Side-chain swaps in a nanobody against UPF0235 protein E3J38_07590

The target is UPF0235 protein E3J38_07590 from candidate division TA06 bacterium.

Target sequence: MKKIRVRIKPRALKDEIVGYDSEGVLVVRVSAPPAKGKANRRLIELLAKASGVPKKSIKIISGASSRQKLLTVPDDACLPSRKSETK

Starting nanobody, numbered sequentially rather than by an antibody scheme: QVQLVESGGGLVQAGGSLRLSCTASGRTSSINNMAWFRQAPGKEREFLATVSKSGKYSYYMDSVKGRFTISRDKGKNTVYLQMDSLKPEDTAVYYCTAEVDWSTGKTYWGQGTQVTVSS

Predicted starting complex, target first:
Amino acid sequence: MKKIRVRIKPRALKDEIVGYDSEGVLVVRVSAPPAKGKANRRLIELLAKASGVPKKSIKIISGASSRQKLLTVPDDACLPSRKSETK
Amino acid sequence: QVQLVESGGGLVQAGGSLRLSCTASGRTSSINNMAWFRQAPGKEREFLATVSKSGKYSYYMDSVKGRFTISRDKGKNTVYLQMDSLKPEDTAVYYCTAEVDWSTGKTYWGQGTQVTVSS
């Protein structure tokens, strides 16, 4: 399992994985309202569809009521690559 | 450590196609996802596409979805980028990357290969 920080932006025109911000947080727009639970369910659906893994394998482990969340996904999940220096 | 060598870049007319290859060597067992980035003159590096370690899953940015195809040989550390319907705005240095640690984001980069698309 790998951990990913996500910042959710509800009430978007459509679902979209925007990319990483300057802090390394994956920014995701969802069309669902910010109402309790709806945006979270839409986030999981979008991430599952984009990364190719089942919805049930994606879990919010922190920040369920916050705009910034910590999730776990399977190691083989395919999401945008983060920039990092390496030598 | 991991070394990456890209090949297949060159000059092509708009509407044409190119296939890039990237082969990893060294401690390749630690490689998870492999990816392609590009950098046009005066712009920041842009993530394009990634393919999972198993080769089963891939992800594309909208700017290249439908035109570019990333693939990875089963059990090998070679990744490809098939680029179709090329446009002058695709002109850039293309970089192959190999992620070895998701938690830190540790990633090796190739030296890049130039792709030039003429109108």

Every structure and every effect on binding described here is a computer prediction, not a measurement.

Q: The first mutant carries W102E and T107Q in CDR3. W102 rests against target K2, I4 and R82, hydrogen-bonds to the K3 backbone, and bonds to R82 through its own backbone. The T107 backbone bonds to target T86. How does this mutant compare with the start?

A: It is predicted to bind far more weakly, so the start remains the working design. No reliable binding arrangement emerges. Glutamate probably cannot replace tryptophan's broad ring, even among positive neighbours, though T107Q may share the blame.

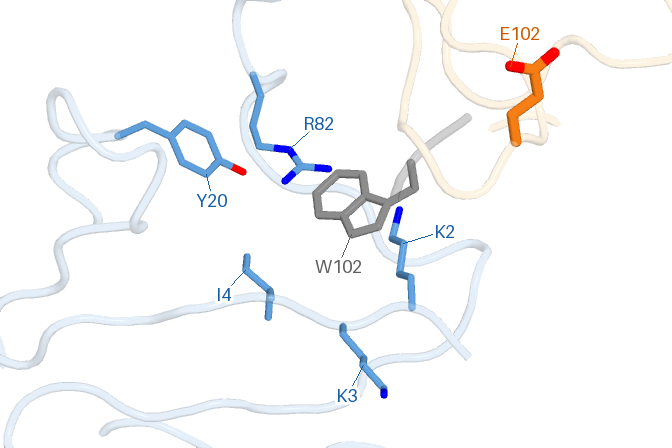
W102E overlaid on the earlier pose near target K2, K3, I4, Y20 and R82, with the old side chain gray, the new one orange and target residues blue. Dashes in these pictures mark polar contacts in a single prediction; the text counts only contacts that most of the models share.

Q: In CDR2, T50 lies against target C78. In CDR3, S103 grazes target R82, and the G105 backbone bonds to target S84. Is combining T50I, S103F and G105V an improvement or a regression?

A: A large predicted regression, and the swaps are dropped. The binder's placement becomes uncertain. Each swap adds bulk, and losing glycine restricts the backbone, so crowding or a distorted loop is plausible.

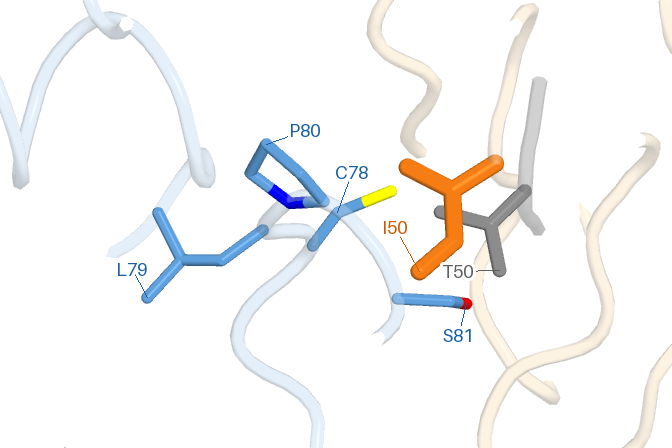
T50I beside target C78, L79, P80 and S81.

Q: What would you expect from pairing T50I with W102E, changing both the threonine against target C78 and the tryptophan against target K2, I4 and R82?

A: Expect much weaker binding; neither swap is kept. There is no dependable model of the complex. Losing the ring is again a likely cause, but neither swap is tested alone.

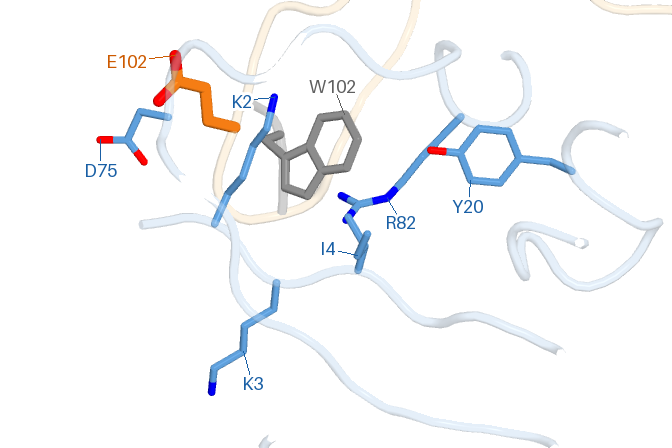
W102E among target K2, K3, I4, Y20, D75 and R82.

Q: T50L puts leucine at the same contact with target C78, while W102D puts aspartate where the ring meets target K2, I4 and R82. Should this pair go into affinity maturation?

A: No; it is predicted to undermine binding severely. The nanobody finds no convincing position. Aspartate is even shorter than glutamate, and the result suggests that negative charge is a poor substitute for aromatic packing here.

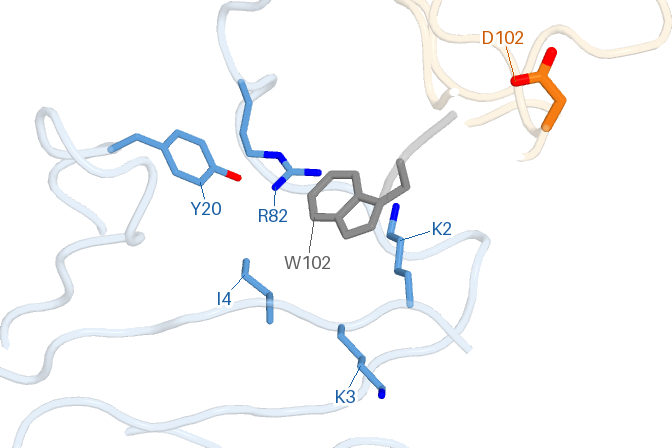
W102D overlaid on the earlier pose, with target K2, K3, I4, Y20 and R82.

Q: S58 in CDR2 brushes target A50 and C78, and T107 in CDR3 makes a backbone hydrogen bond to target T86. Is the mutant with S58T and T107S predicted to bind more strongly?

A: Yes, the prediction is stronger binding, and this becomes the working design. T58 keeps the same light contacts, while S107 only skims target S84, E85 and T86, without the hydrogen bond. The contacts do not explain the gain, and neither swap can claim it alone.

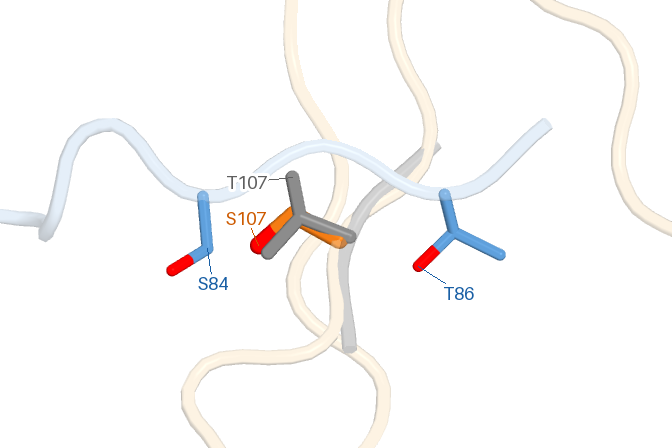
T107S near target S84 and T86.

Q: The new T58 sits at the fringe of the interface, just reaching target A50 and C78. Does the nanobody bind better with T58I?

A: No, computed binding is worse, so T58 stays. Isoleucine makes the same faint contacts, but the backbone of binder S54 loses its hydrogen bond to target D76. A larger side chain with no hydroxyl may nudge CDR2 out of position.

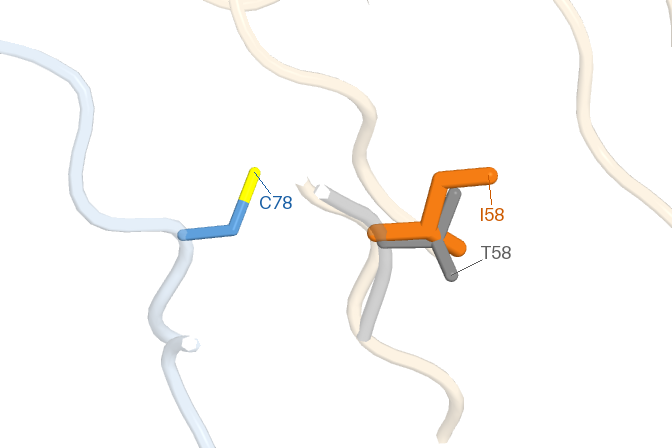
T58I next to target C78.

Q: Y108 in CDR3 has no lasting contact with the target in the working design. How does Y108F affect binding?

A: The mutant is predicted to bind about as well, and Y108 is retained. Phenylalanine makes no stable contact either, so the hydroxyl it lacks probably contributes little to the interface.

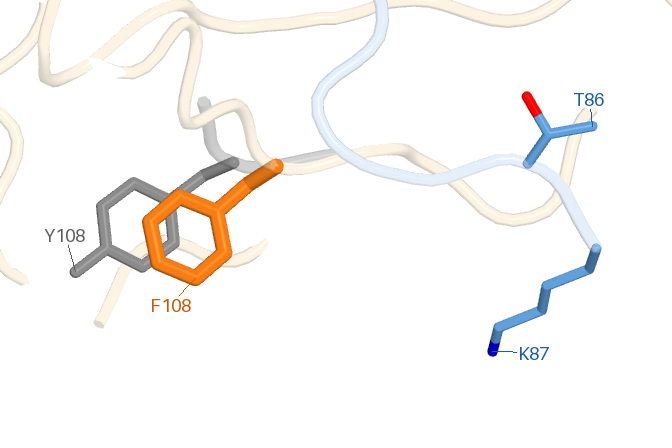
Y108F with target T86 and K87.

Q: Y59 in CDR2 leans on target I17, A50, C78 and P80. Is Y59L an improvement or a regression?

A: A predicted improvement, and L59 joins the working design. Leucine keeps target A50, C78 and P80 and trades I17 for L79. This patch is nonpolar, so a compact hydrocarbon side chain may fit it better than a long ring with a polar tip.

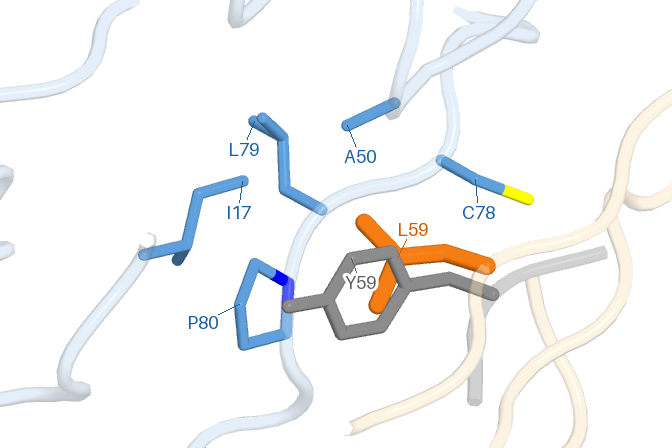
Y59L against target I17, A50, C78, L79 and P80.

Q: In CDR2, V51 grazes target C78, Y57 covers target G52, V53 and D76, and L59 meets target A50, C78, L79 and P80. What would you expect from V51A, Y57S and L59I together?

A: Expect much weaker binding; the working design stands. Binder A51 still grazes target C78. S57 hydrogen-bonds to the backbone of target S51 but loses the tyrosine's packing, and I59 misses target L79. Reduced packing is the likely cost, though its share among the swaps is unknown.

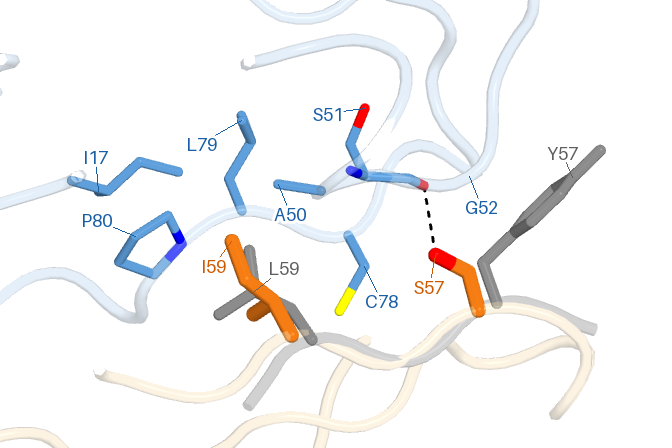
L59I and Y57S with target I17, A50, S51, G52, C78, L79 and P80.

Q: Binder S52 in CDR2 sits against target D76 and hydrogen-bonds to it. Should S52D go into affinity maturation?

A: No; this single swap sharply undermines predicted binding and is set aside. The complex cannot be modelled with confidence. A hydrogen-bond donor has become a negative charge beside the negative target D76, so repulsion is a reasonable inference.

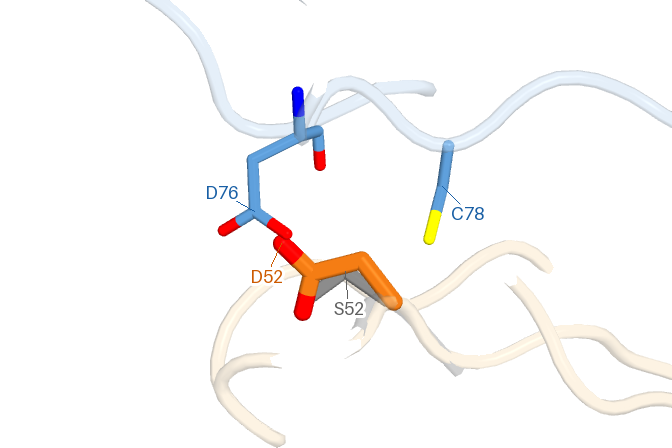
S52D overlaid on the earlier pose, beside target D76 and C78.

Q: T58 brushes target A50 and C78, and L59 fills the nonpolar patch. W102 now lies on target K2, I4 and L79, with hydrogen bonds to K3 and R82. Is the mutant with T58S, L59Y and W102Y predicted to bind more strongly?

A: No, it is modelled as weaker and is not kept. Both tyrosines lack the packing against target L79. Y102 still meets target K2, I4 and R82, but hydrogen-bonds to Y20 in place of the K3 backbone. New contacts elsewhere, including binder N33 to the backbone of target A77, do not compensate. Undoing the leucine swap may account for some or all of the loss.

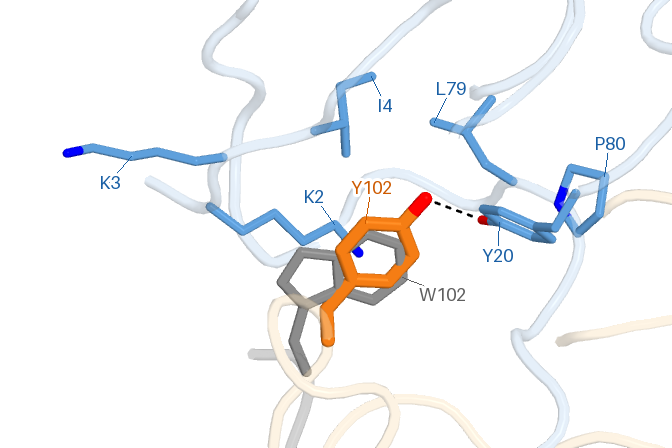
W102Y among target K2, K3, I4, Y20, L79 and P80.

Q: Y57 in CDR2 spreads its ring over target G52, V53 and D76. Does the nanobody bind better with Y57K?

A: No, predicted binding is about the same, and the working design is unchanged. Lysine lies along target G52, D76 and C78 and forms a salt bridge with D76, while binder S54 loses a hydrogen bond to that aspartate. The gains and losses may cancel.

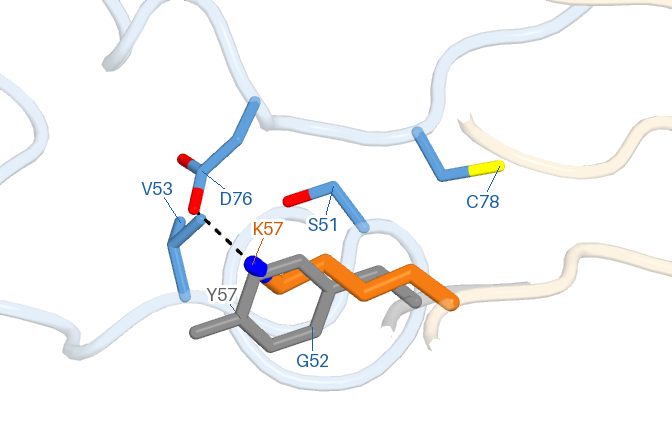
Y57K near target S51, G52, V53, D76 and C78.

Q: T104 in CDR3 makes only glancing contact with target R82 and S84. How does the T104S mutant compare with the working design?

A: Its modelled binding is much the same, so T104 stays. Serine still grazes target R82, and binder F37 and K106 pick up packing against target K83 and T86, respectively. The threonine's methyl group seems dispensable.

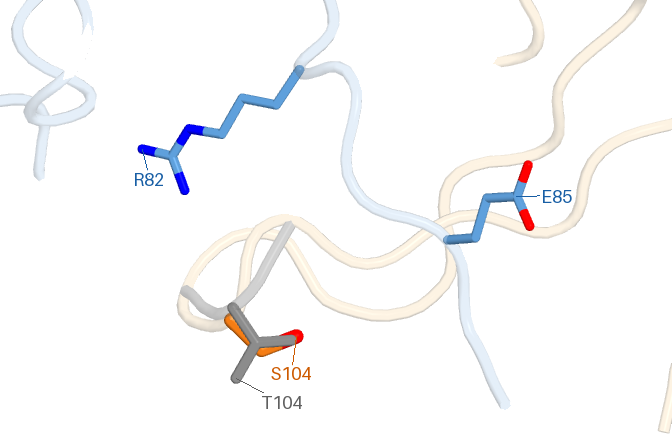
T104S beside target R82 and E85.

Q: The backbone of K53 in CDR2 bonds to target D76, L59 occupies the nonpolar patch, and W102 spans target K2, I4 and L79. Is combining K53R, L59Y and W102Y an improvement or a regression?

A: A predicted regression, and none is carried forward. R53 keeps the backbone bond, and this time Y59 retains the leucine's partners. Y102 again bonds to target Y20, but loses L79 and the bonds to K3 and R82. Tyrosine may be an incomplete replacement for tryptophan, although both mutants with W102Y also carry L59Y.

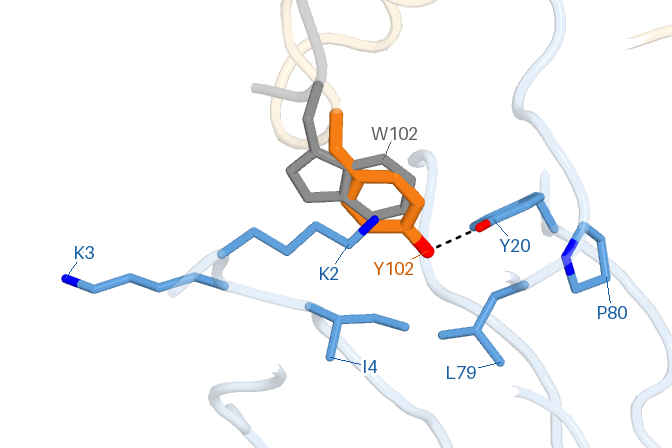
W102Y with target K2, K3, I4, Y20, L79 and P80.

Q: Binder S52 hydrogen-bonds to target D76, while S103 just reaches target R82. What would you expect from S52G with S103P?

A: Expect a steep fall in binding; both swaps are discarded. No trustworthy pose is found. Glycine removes the bonding hydroxyl, and proline constrains the backbone immediately after W102, so either could unsettle the interface.

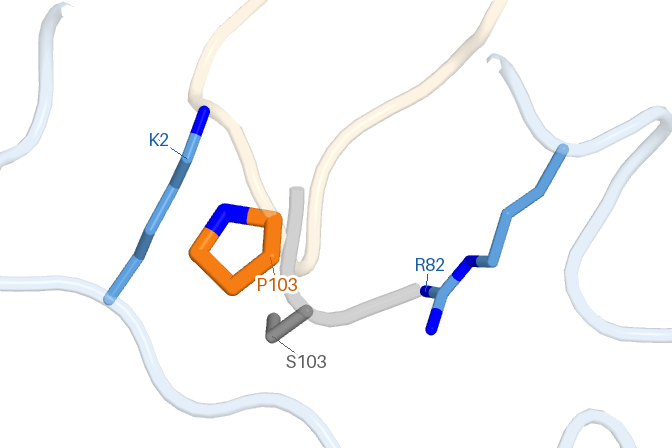
S103P overlaid on the earlier pose, near target K2 and R82.

Q: In CDR1, S29 has no consistent target contact and N33 skims target K2, A77, C78 and L79. L59 holds the nonpolar patch. Should S29D, N33P and L59Y go forward together?

A: No; they greatly weaken predicted binding. The docking is too uncertain to show new contacts. Proline may distort the backbone near the interface, adding to the likely cost of giving up L59.

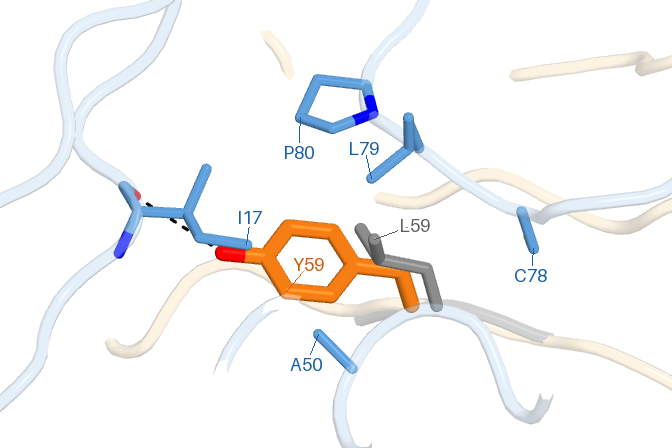
L59Y beside target I17, A50, C78, L79 and P80.

Q: Binder S52 bonds to target D76, Y57 covers target G52, V53 and D76, and S103 grazes target R82. Is the mutant with S52D, Y57K and S103A predicted to bind more strongly?

A: Yes, it is computed to bind more strongly and becomes the working design. D52 now rests on target C78. K57 forms a salt bridge with target D76, hydrogen-bonds to the backbones of G52 and D76, and lies against G52 and C78. A103 still grazes target R82. Binder T50 loses its packing with target C78, and S54 loses a hydrogen bond to target D76.

Alone, S52D is very damaging in the predictions and Y57K is neutral. The lysine's positive charge may let the two aspartates sit near each other, although a contribution from S103A cannot be excluded.

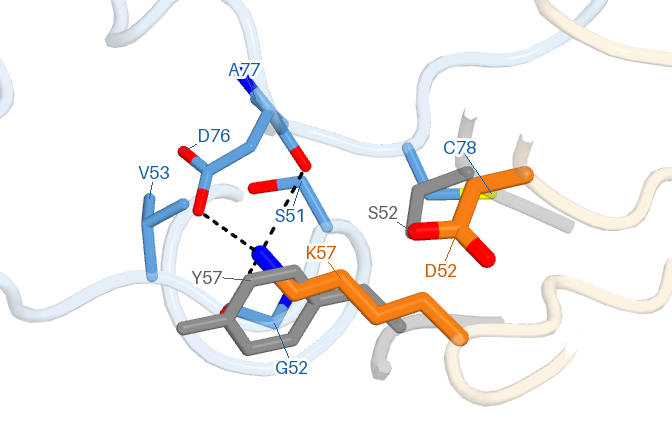
Y57K and S52D with target S51, G52, V53, D76, A77 and C78.

Q: T104 in CDR3 now makes no persistent contact with the target. Does the nanobody bind better with T104Y?

A: No, predicted binding is far worse, and T104 is retained. The binder has no well-defined placement, and the old contacts offer no explanation. Since serine is tolerated in the earlier working design, the bulky ring may crowd or reshape the loop.

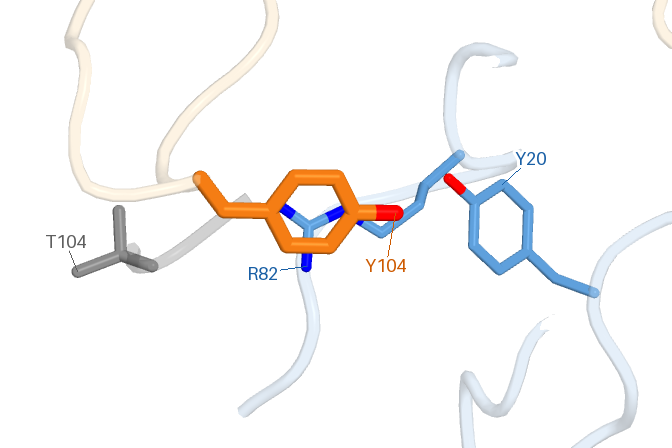
T104Y overlaid on the earlier pose, near target Y20 and R82.

Q: N33 in CDR1 lightly touches target C78 and L79, and G105 in CDR3 brushes target R82 and S84. How does the mutant with N33F and G105Q compare with the working design?

A: It is predicted to bind far more weakly and is dropped. No credible complex emerges. Phenylalanine may be too large for its site, or CDR3 may need glycine's flexibility; this pair cannot distinguish the two.

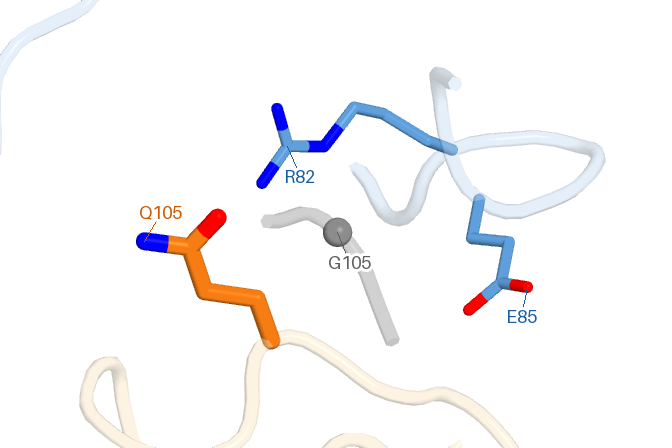
G105Q overlaid on the earlier pose, with target R82 and E85.

The best design overall carries S52D, Y57K, S58T, Y59L, S103A and T107S, and is predicted to bind far better than the start, with a confidently modelled interface.

Final sequence: QVQLVESGGGLVQAGGSLRLSCTASGRTSSINNMAWFRQAPGKEREFLATVDKSGKKTLYMDSVKGRFTISRDKGKNTVYLQMDSLKPEDTAVYYCTAEVDWATGKSYWGQGTQVTVSS

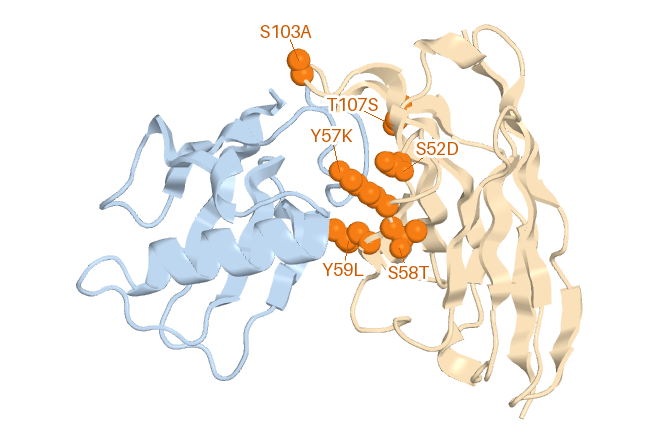
The whole final complex, with the target pale blue, the binder pale orange and side chains that differ from the start as orange spheres.

The predictions favor a binder that grips the target's nonpolar stretch from C78 to P80 and its neighbours. Leucine suits binder position 59, covering target A50, C78, L79 and P80. Tryptophan suits position 102, where it meets target K2, I4, L79 and R82 and hydrogen-bonds to the K3 backbone. Every mutant replacing it fares worse, though always with other swaps present.

Around target D76, the predictions favor binder K57 together with D52, a pairing seen only alongside A103. They also favor the small hydroxyl residues T58 and S107, introduced together. The framework contributes untested contacts: F37 against target S81 and K83, F47 against target P80 and S81, and salt bridges from E44 to target K83 and from D62 to target K14, although D62 also lies near the like-charged target E16.

The predictions argue against aspartate at binder position 52 on its own, isoleucine at 58 and a bulky ring at 104. With less certainty about the individual swaps, they also disfavor combinations that put an acid at 102, serine at 57, proline at 33 or 103, or extra bulk at 33, 50, 103 or 105. Small side chains are favored just after W102, even where they hardly reach the target.